Q: The target is the anaerobic benzoate catabolism transcriptional regulator from Coriobacteriia, possibly just one domain of it.

Target sequence: MKSDEYRKAIGAKVRIARRARGISVERFALMVGIDRNYLRDIEYGRANPTVDVMAKISDGLETPVWELMNPTKDSRS

Starting binder: SLRETARRLIKVAERVAENPPTRSEGDEAVDLAENILDYLRRNGIKPVELIRALKEFLEALDALVQEPNDPAVQRRFRRAARRAARAVKRFLAQ

The two are predicted to dock like this:
């Protein structure tokens, strides 16, 4: 899988998990201490987040980082 | 305020229903729709029709970002945008 596809898949997992908790991108960015525009770019595969940033997101979503970085089983529906 | 956010979403949704959204318009639409949904959830307000319309709008936008040139995806998005604008208008009128 190419890196661009990985970033989009990881971003989609973050976005889906955040939305499942009902938290806006704006509020979630404040909760985890990252820039809102940067979080949005991560969620759409436009940014390449560091491990430290992914850890912050993982903590905020209460979802293991390895789950977020697993590109498989995106909803096809 | 919720009313100001809602009025802005109506304008954005009506605009993107008629013209393909730019990246910045898509980002704004996501922010506005998610802020409304977050507000409703935090305050225990459950307008079922509005919630359904906003969630479909967000899902249709995600699909459009993934497949911007697919006519069916484009049609789904335009329909979802119009429904979202109508649902927000009805909510504000109450």
């Amino acid at each position: 899988m190419k890196s661009d596809e990985y970033r989009k898949a990881i971003g989609a997992k973050v976005r889906i998990a955040r939305r499942a908790r009902g938290i806006s991108v704006e509020r979630f960015a404040l909760m985890v201490g990252i820039d809102r525009n940067y979080l949005r770019d991560i969620e759409y595969g436009r940014a390449n987040p560091t491990v430290d940033v992914m850890a912050k997101i993982s903590d905020g979503l209460e979802t293991p980082v390895w789950e977020l970085m697993n590109p498989t089983k995106d909803s096809r529906s | 305020s919720l009313r100001e956010t809602a009025r802005r979403l109506i304008k954005v949704a009506e605009r993107v229903a008629e013209n393909p959204p730019t990246r910045s318009e898509g980002d704004e639409a996501v922010d506005l729709a998610e802020n409304i949904l977050d507000y409703l959830r935090r305050n225990g307000i459950k307008p079922v029709e509005l919630i359904r319309a906003l969630k479909e709008f967000l899902e249709a936008l995600d699909a459009l970002v993934q497949e911007p040139n697919d006519p069916a995806v484009q049609r789904r998005f335009r329909r979802a945008a119009r429904r979202a604008a109508r649902a927000v208008k009805r909510f504000l009128a109450q």

A: Every structure and outcome here is a computed prediction, and none is confirmed by experiment.

Q: Is Asp27Glu + Glu34Met in the binder expected to increase affinity for the target?

A: No, a large decrease is expected. In the binder's second helix, Asp27 forms salt bridges with target Arg40 and Arg46, and Glu34 with target Arg18 and Arg19. The variant cannot be placed reliably. Methionine's lack of charge may matter, but the two changes cannot be separated.

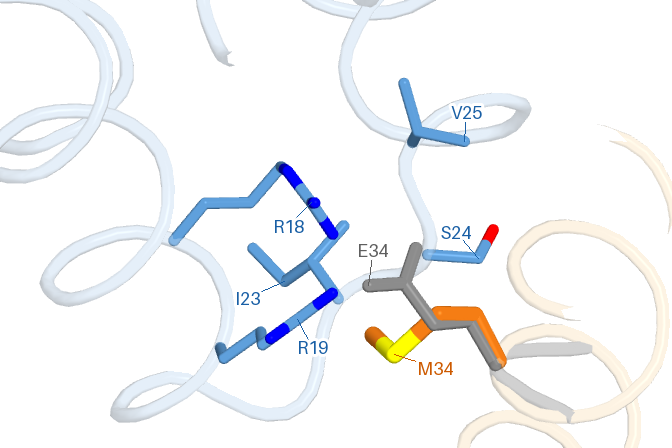
Glu34Met overlaid on the earlier pose near target Arg18 and Arg19, with the old side chain gray, the new one orange and target residues blue. Only one of the repeated predictions is pictured each time, with dashes for its possible hydrogen bonds; the text goes by what most predictions agree on, which may be fewer bonds.

Q: Asp31Glu + Asn35Thr: keep or toss?

A: Toss; predicted binding worsens. On the same helix, Asp31 pairs with target Arg40, while Asn35 hydrogen-bonds to target Ser24 and Glu26. Both replacements preserve the general chemistry, so shape may matter, but the variant's position is too uncertain to tell.

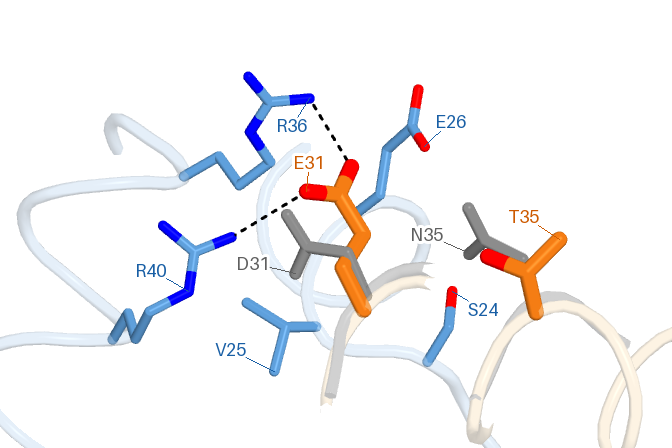
Asp31Glu + Asn35Thr with target Ser24, Glu26, Arg36 and Arg40.

Q: Does Asp27Ser + Glu34Gly tend to improve or spoil binding?

A: It is predicted to spoil it badly, and no dependable arrangement emerges. Two acids that face target arginines disappear together, and glycine may also loosen the helix.

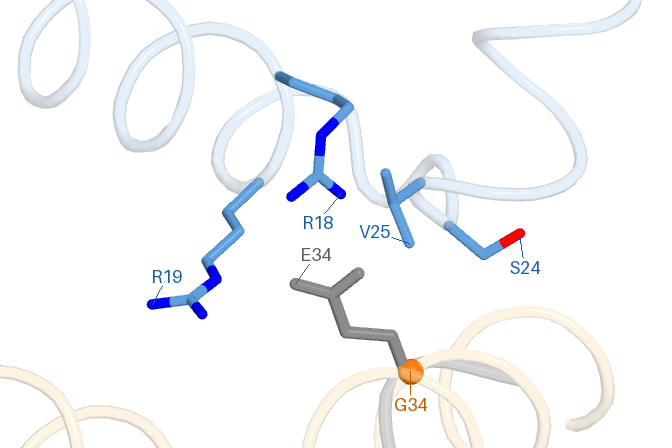
Glu34Gly overlaid on the earlier pose near target Arg18, Arg19, Ser24 and Val25.

Q: Is Val30Lys expected to increase affinity?

A: No, a large decrease is expected. Val30, in the second helix, only grazes target Arg19 and Tyr44. The model cannot settle on a complex, but lysine plausibly brings unwelcome positive charge to an arginine-rich surface.

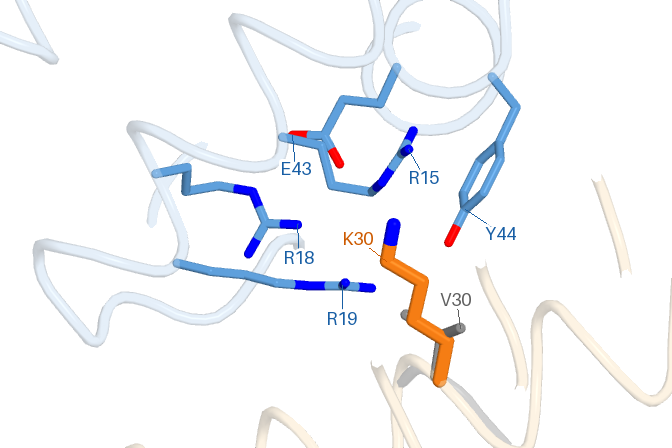
Val30Lys overlaid on the earlier pose near target Arg18, Arg19 and Tyr44.

Q: Gln66Met: keep or toss?

A: Keep; predicted binding improves. Gln66, in the third helix, just brushes target Arg15, whereas methionine rests against target Lys8. Its flexible, nonpolar side chain probably suits the hydrocarbon stretch of that lysine. This variant becomes the running best.

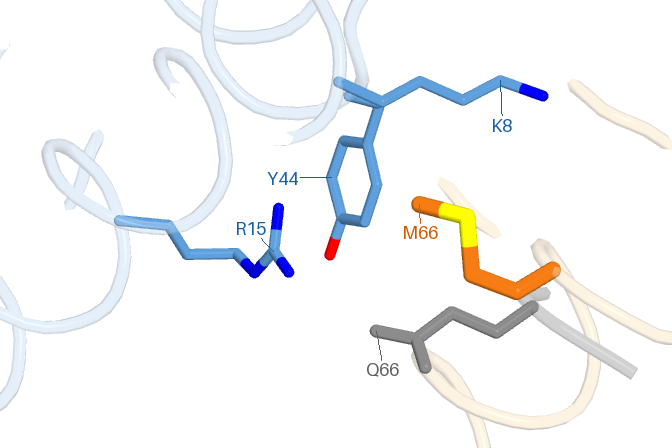
Gln66Met with target Lys8, Arg15 and Tyr44.

Q: Does Asp31Ser tend to improve or spoil binding?

A: It tends to spoil it in the model. In the running best, Asp31 forms salt bridges with both Arg36 and Arg40 of the target. Serine hydrogen-bonds to target Glu26 and Arg40, which apparently does not make up for the lost charge.

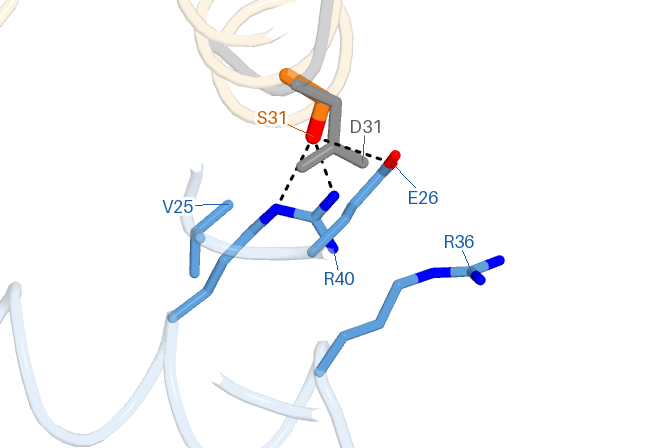
Asp31Ser with target Glu26, Arg36 and Arg40.

Q: Is Asp31His + Glu34Gly expected to increase affinity?

A: No, a large decrease is expected. This removes the acids that pair with target Arg36 and Arg40 on one side and Arg18 and Arg19 on the other. Either loss could contribute, and no trustworthy pose remains to inspect.

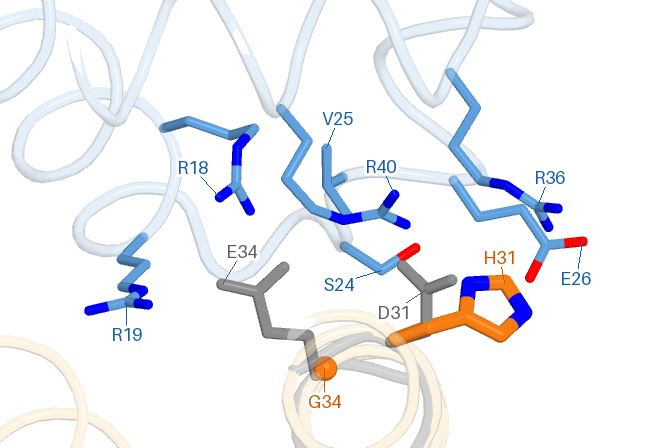
Asp31His + Glu34Gly overlaid on the earlier pose near target Arg18, Arg19, Arg36 and Arg40.

Q: Asn35Gly + Arg41Asn: keep or toss?

A: Keep; predicted binding improves, making this the running best. Binder position 35 gives up hydrogen bonds to target Ser24 and Glu26. Position 41, further along the helix, loses a hydrogen bond to the backbone of target Arg21 and snug contact with target Gly22. Both new residues hardly reach the target, so the contacts do not explain the gain. Shedding a positive charge might help, but neither change is tested alone.

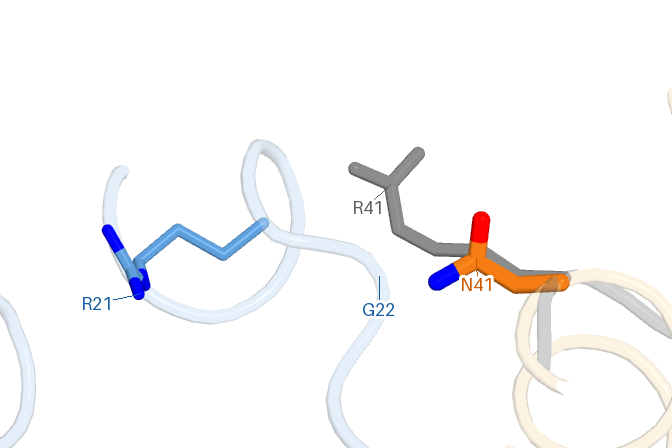
Arg41Asn with target Arg21 and Gly22.

Q: Does Gly35Thr + Asp62Trp tend to improve or spoil binding?

A: It is predicted to spoil it severely, leaving the placement uncertain. Gly35 merely skims target Ser24, but Asp62, in the third helix, forms salt bridges with target Arg15 and Arg19 and hydrogen-bonds to target Tyr44. Bulky, neutral tryptophan probably disrupts that network, though threonine may share the blame.

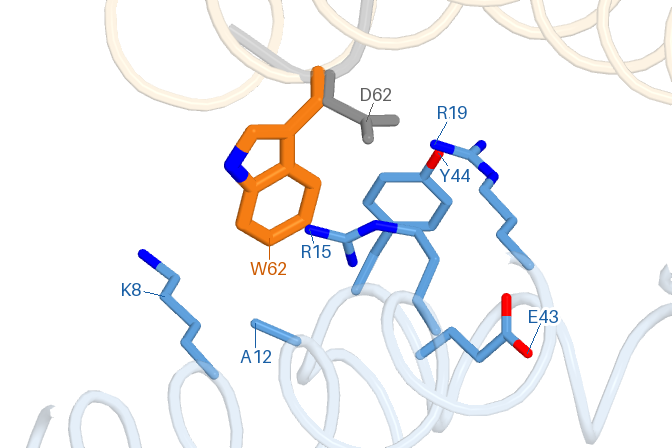
Asp62Trp overlaid on the earlier pose near target Arg15, Arg19 and Tyr44.

Q: Is Arg23Met + Glu34Tyr expected to increase affinity?

A: No, a large decrease is expected. Arg23, at the start of the second helix, pairs with target Asp41 and lies against target Arg46 despite their like charges. Neither new residue can form salt bridges, a possible reason the variant finds no convincing fit.

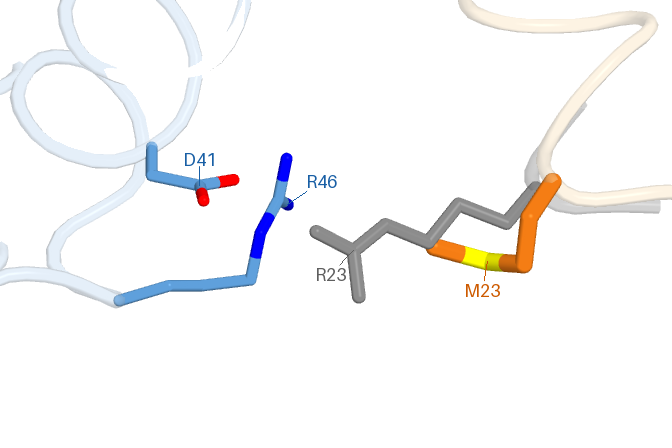
Arg23Met overlaid on the earlier pose near target Asp41 and Arg46.

Q: Asp31Asn: keep or toss?

A: Toss; predicted binding worsens. Asparagine is nearly aspartate's shape but neutral, and the salt bridges with target Arg36 and Arg40 fade to glancing contacts. Together with the serine result, this suggests that the charge matters here.

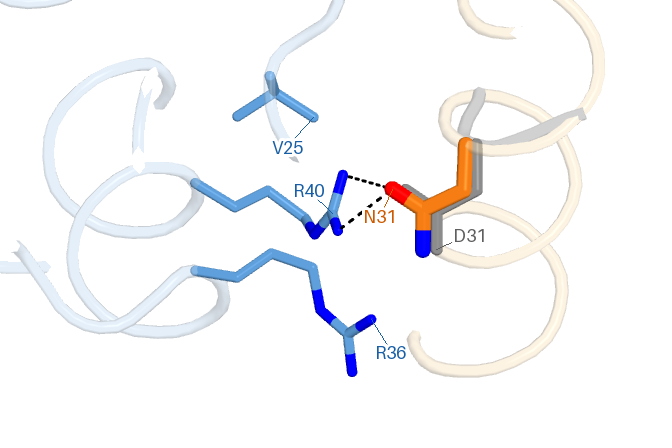
Asp31Asn with target Val25, Arg36 and Arg40.

Q: Does Glu34Lys + Asp38Trp tend to improve or spoil binding?

A: It is predicted to spoil it greatly, with no reliable complex. Asp38, a helical turn beyond Glu34, pairs with target Arg27 and hydrogen-bonds to target Ser24 and its backbone. Tryptophan is unlikely to reproduce this, while lysine at 34 would face target Arg18 and Arg19 with a like charge.

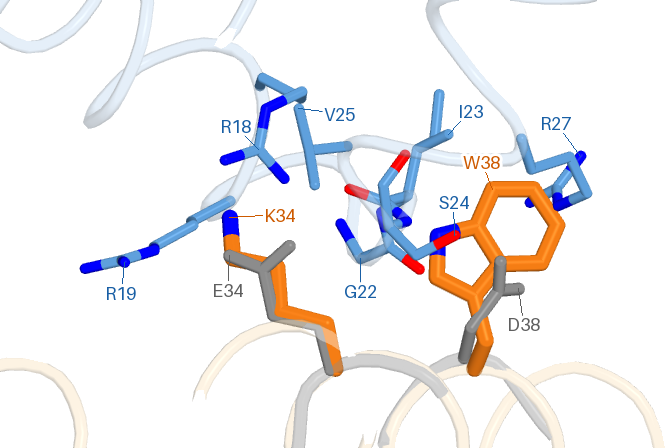
Glu34Lys + Asp38Trp overlaid on the earlier pose near target Arg18, Arg19, Ser24 and Arg27.

Q: Is Glu34Tyr by itself expected to increase affinity?

A: No, a large decrease is expected, and this one change is enough to make the pose unreliable. Besides bridging target Arg18 and Arg19, Glu34 leans on target Ser24 and hydrogen-bonds to the backbone of target Val25. Every variant that replaces it fares far worse, suggesting that its carboxylate anchors the interface.

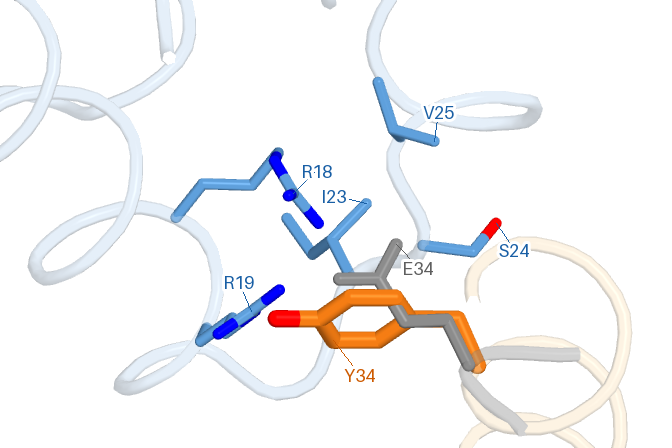
Glu34Tyr overlaid on the earlier pose near target Arg18, Arg19, Ser24 and Val25.

Q: Arg23Gln + Val65Arg: keep or toss?

A: Toss; predicted binding worsens. Glutamine stays against target Arg46 but loses the salt bridge to target Asp41. In the third helix, arginine keeps Val65's contact with target Tyr44 but puts positive charge near target Arg46. Either could account for the decline.

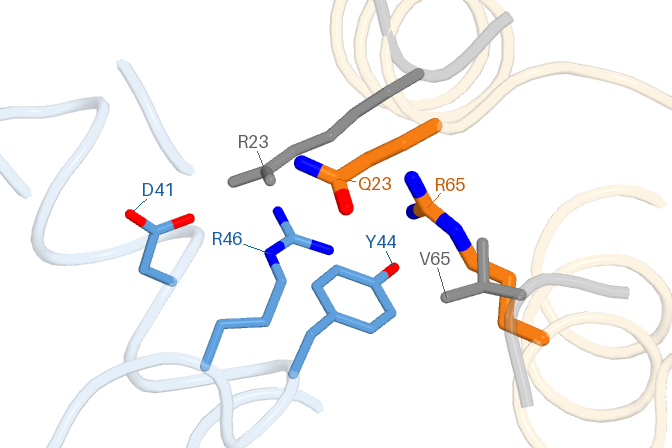
Arg23Gln + Val65Arg with target Asp41, Tyr44 and Arg46.

Q: Does Arg42Ala + Leu58Ile tend to improve or spoil binding?

A: It is predicted to spoil it badly. Arg42, in the second helix, lies along target Arg27, and Leu58, in the third, sits against target Arg19. Lost packing or isoleucine's different branching might matter, but without a credible pose the size of the drop is unexplained.

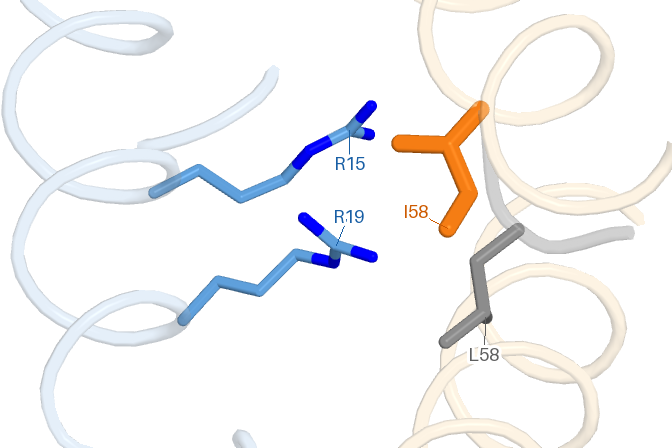
Leu58Ile overlaid on the earlier pose near target Arg15 and Arg19.

Q: Is Arg23Glu + Asn41Pro expected to increase affinity?

A: No, a decrease is expected. Glutamate gains a salt bridge with target Arg46, but the pairing with target Asp41 gives way to like charges, and binder Asp27 now sits near that acid too. Proline makes no lasting target contact and may distort the helix.

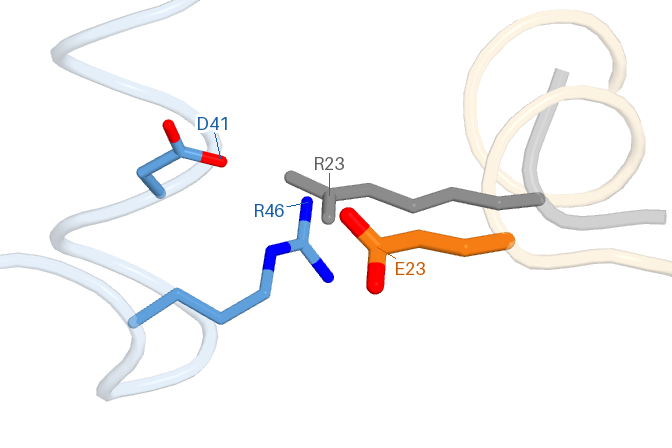
Arg23Glu with target Asp41 and Arg46.

Q: Asp27Tyr: keep or toss?

A: Toss; predicted binding worsens. Tyrosine still lies against target Arg40 and adds a hydrogen bond to target Asp41, but the salt bridge with Arg40 is gone. Binder Asp38 also loses its hydrogen bond to the backbone of target Ser24, so the ring may shift the helix.

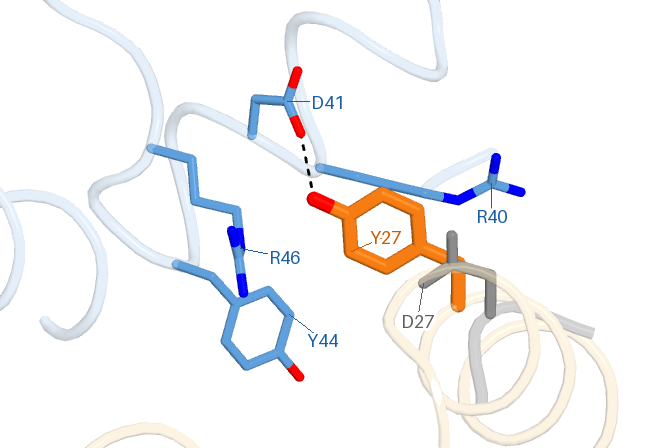
Asp27Tyr with target Arg40, Asp41, Tyr44 and Arg46.

Q: Does Val30Gln + Arg86Glu tend to improve or spoil binding?

A: It is predicted to improve it greatly, and becomes the running best. Where valine only grazes target Arg19, Val25 and Tyr44, glutamine hydrogen-bonds to target Arg40, without the positive charge lysine brings. Binder Leu58 loses its contact with target Arg19. Position 86, in the fourth helix, has no steady target contact before or after, though an acid there may suit the positive target from a distance. Neither change can be credited alone.

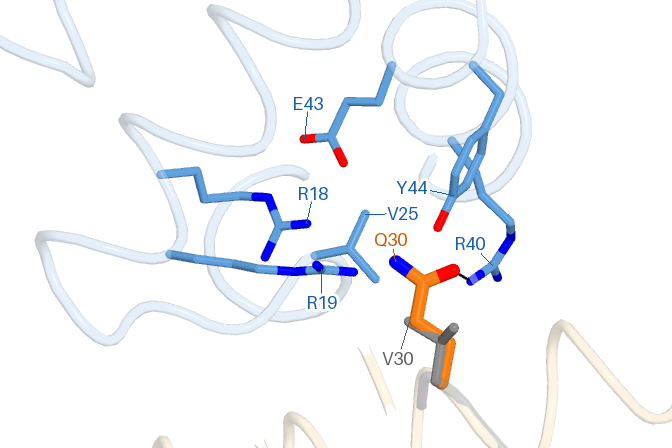
Val30Gln with target Arg19, Val25, Arg40 and Tyr44.

Q: Which design is best overall?

A: The one carrying Val30Gln + Asn35Gly + Arg41Asn + Gln66Met + Arg86Glu. It is predicted to bind far better than the starting binder, and its interface is modelled with confidence.

Final binder: SLRETARRLIKVAERVAENPPTRSEGDEAQDLAEGILDYLNRNGIKPVELIRALKEFLEALDALVMEPNDPAVQRRFRRAARRAAEAVKRFLAQ

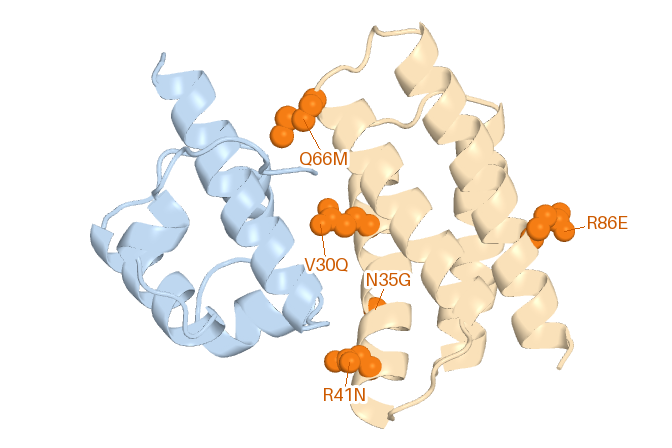
The whole final complex, with the target pale blue, the binder pale orange and side chains that differ from the start as orange spheres.

Q: What does this target want from a binder?

A: The predictions favor acids that meet its arginines: binder Asp27 with target Arg40, Asp31 with Arg36 and Arg40, Glu34 with Arg18 and Arg19, Asp38 with Arg27, and Asp62 with Arg15 and Arg19. Single changes support the first three, while the evidence for the other two comes from contacts and paired changes.

Around these, the favored binder has neutral, polar Gln30 bonding to target Arg40, and nonpolar Val65 and Met66 against target Tyr44, with the methionine also reaching target Lys8. Binder Arg23, paired with target Asp41, and binder Arg42, alongside target Arg27, seem worth retaining, though neither is changed alone. The original hydrogen bonds at binder positions 35 and 41 appear dispensable.

The predictions argue against neutralizing the interface acids, replacing them with bulky rings, or adding positive charge beside the target's arginines, as with lysine at binder position 30.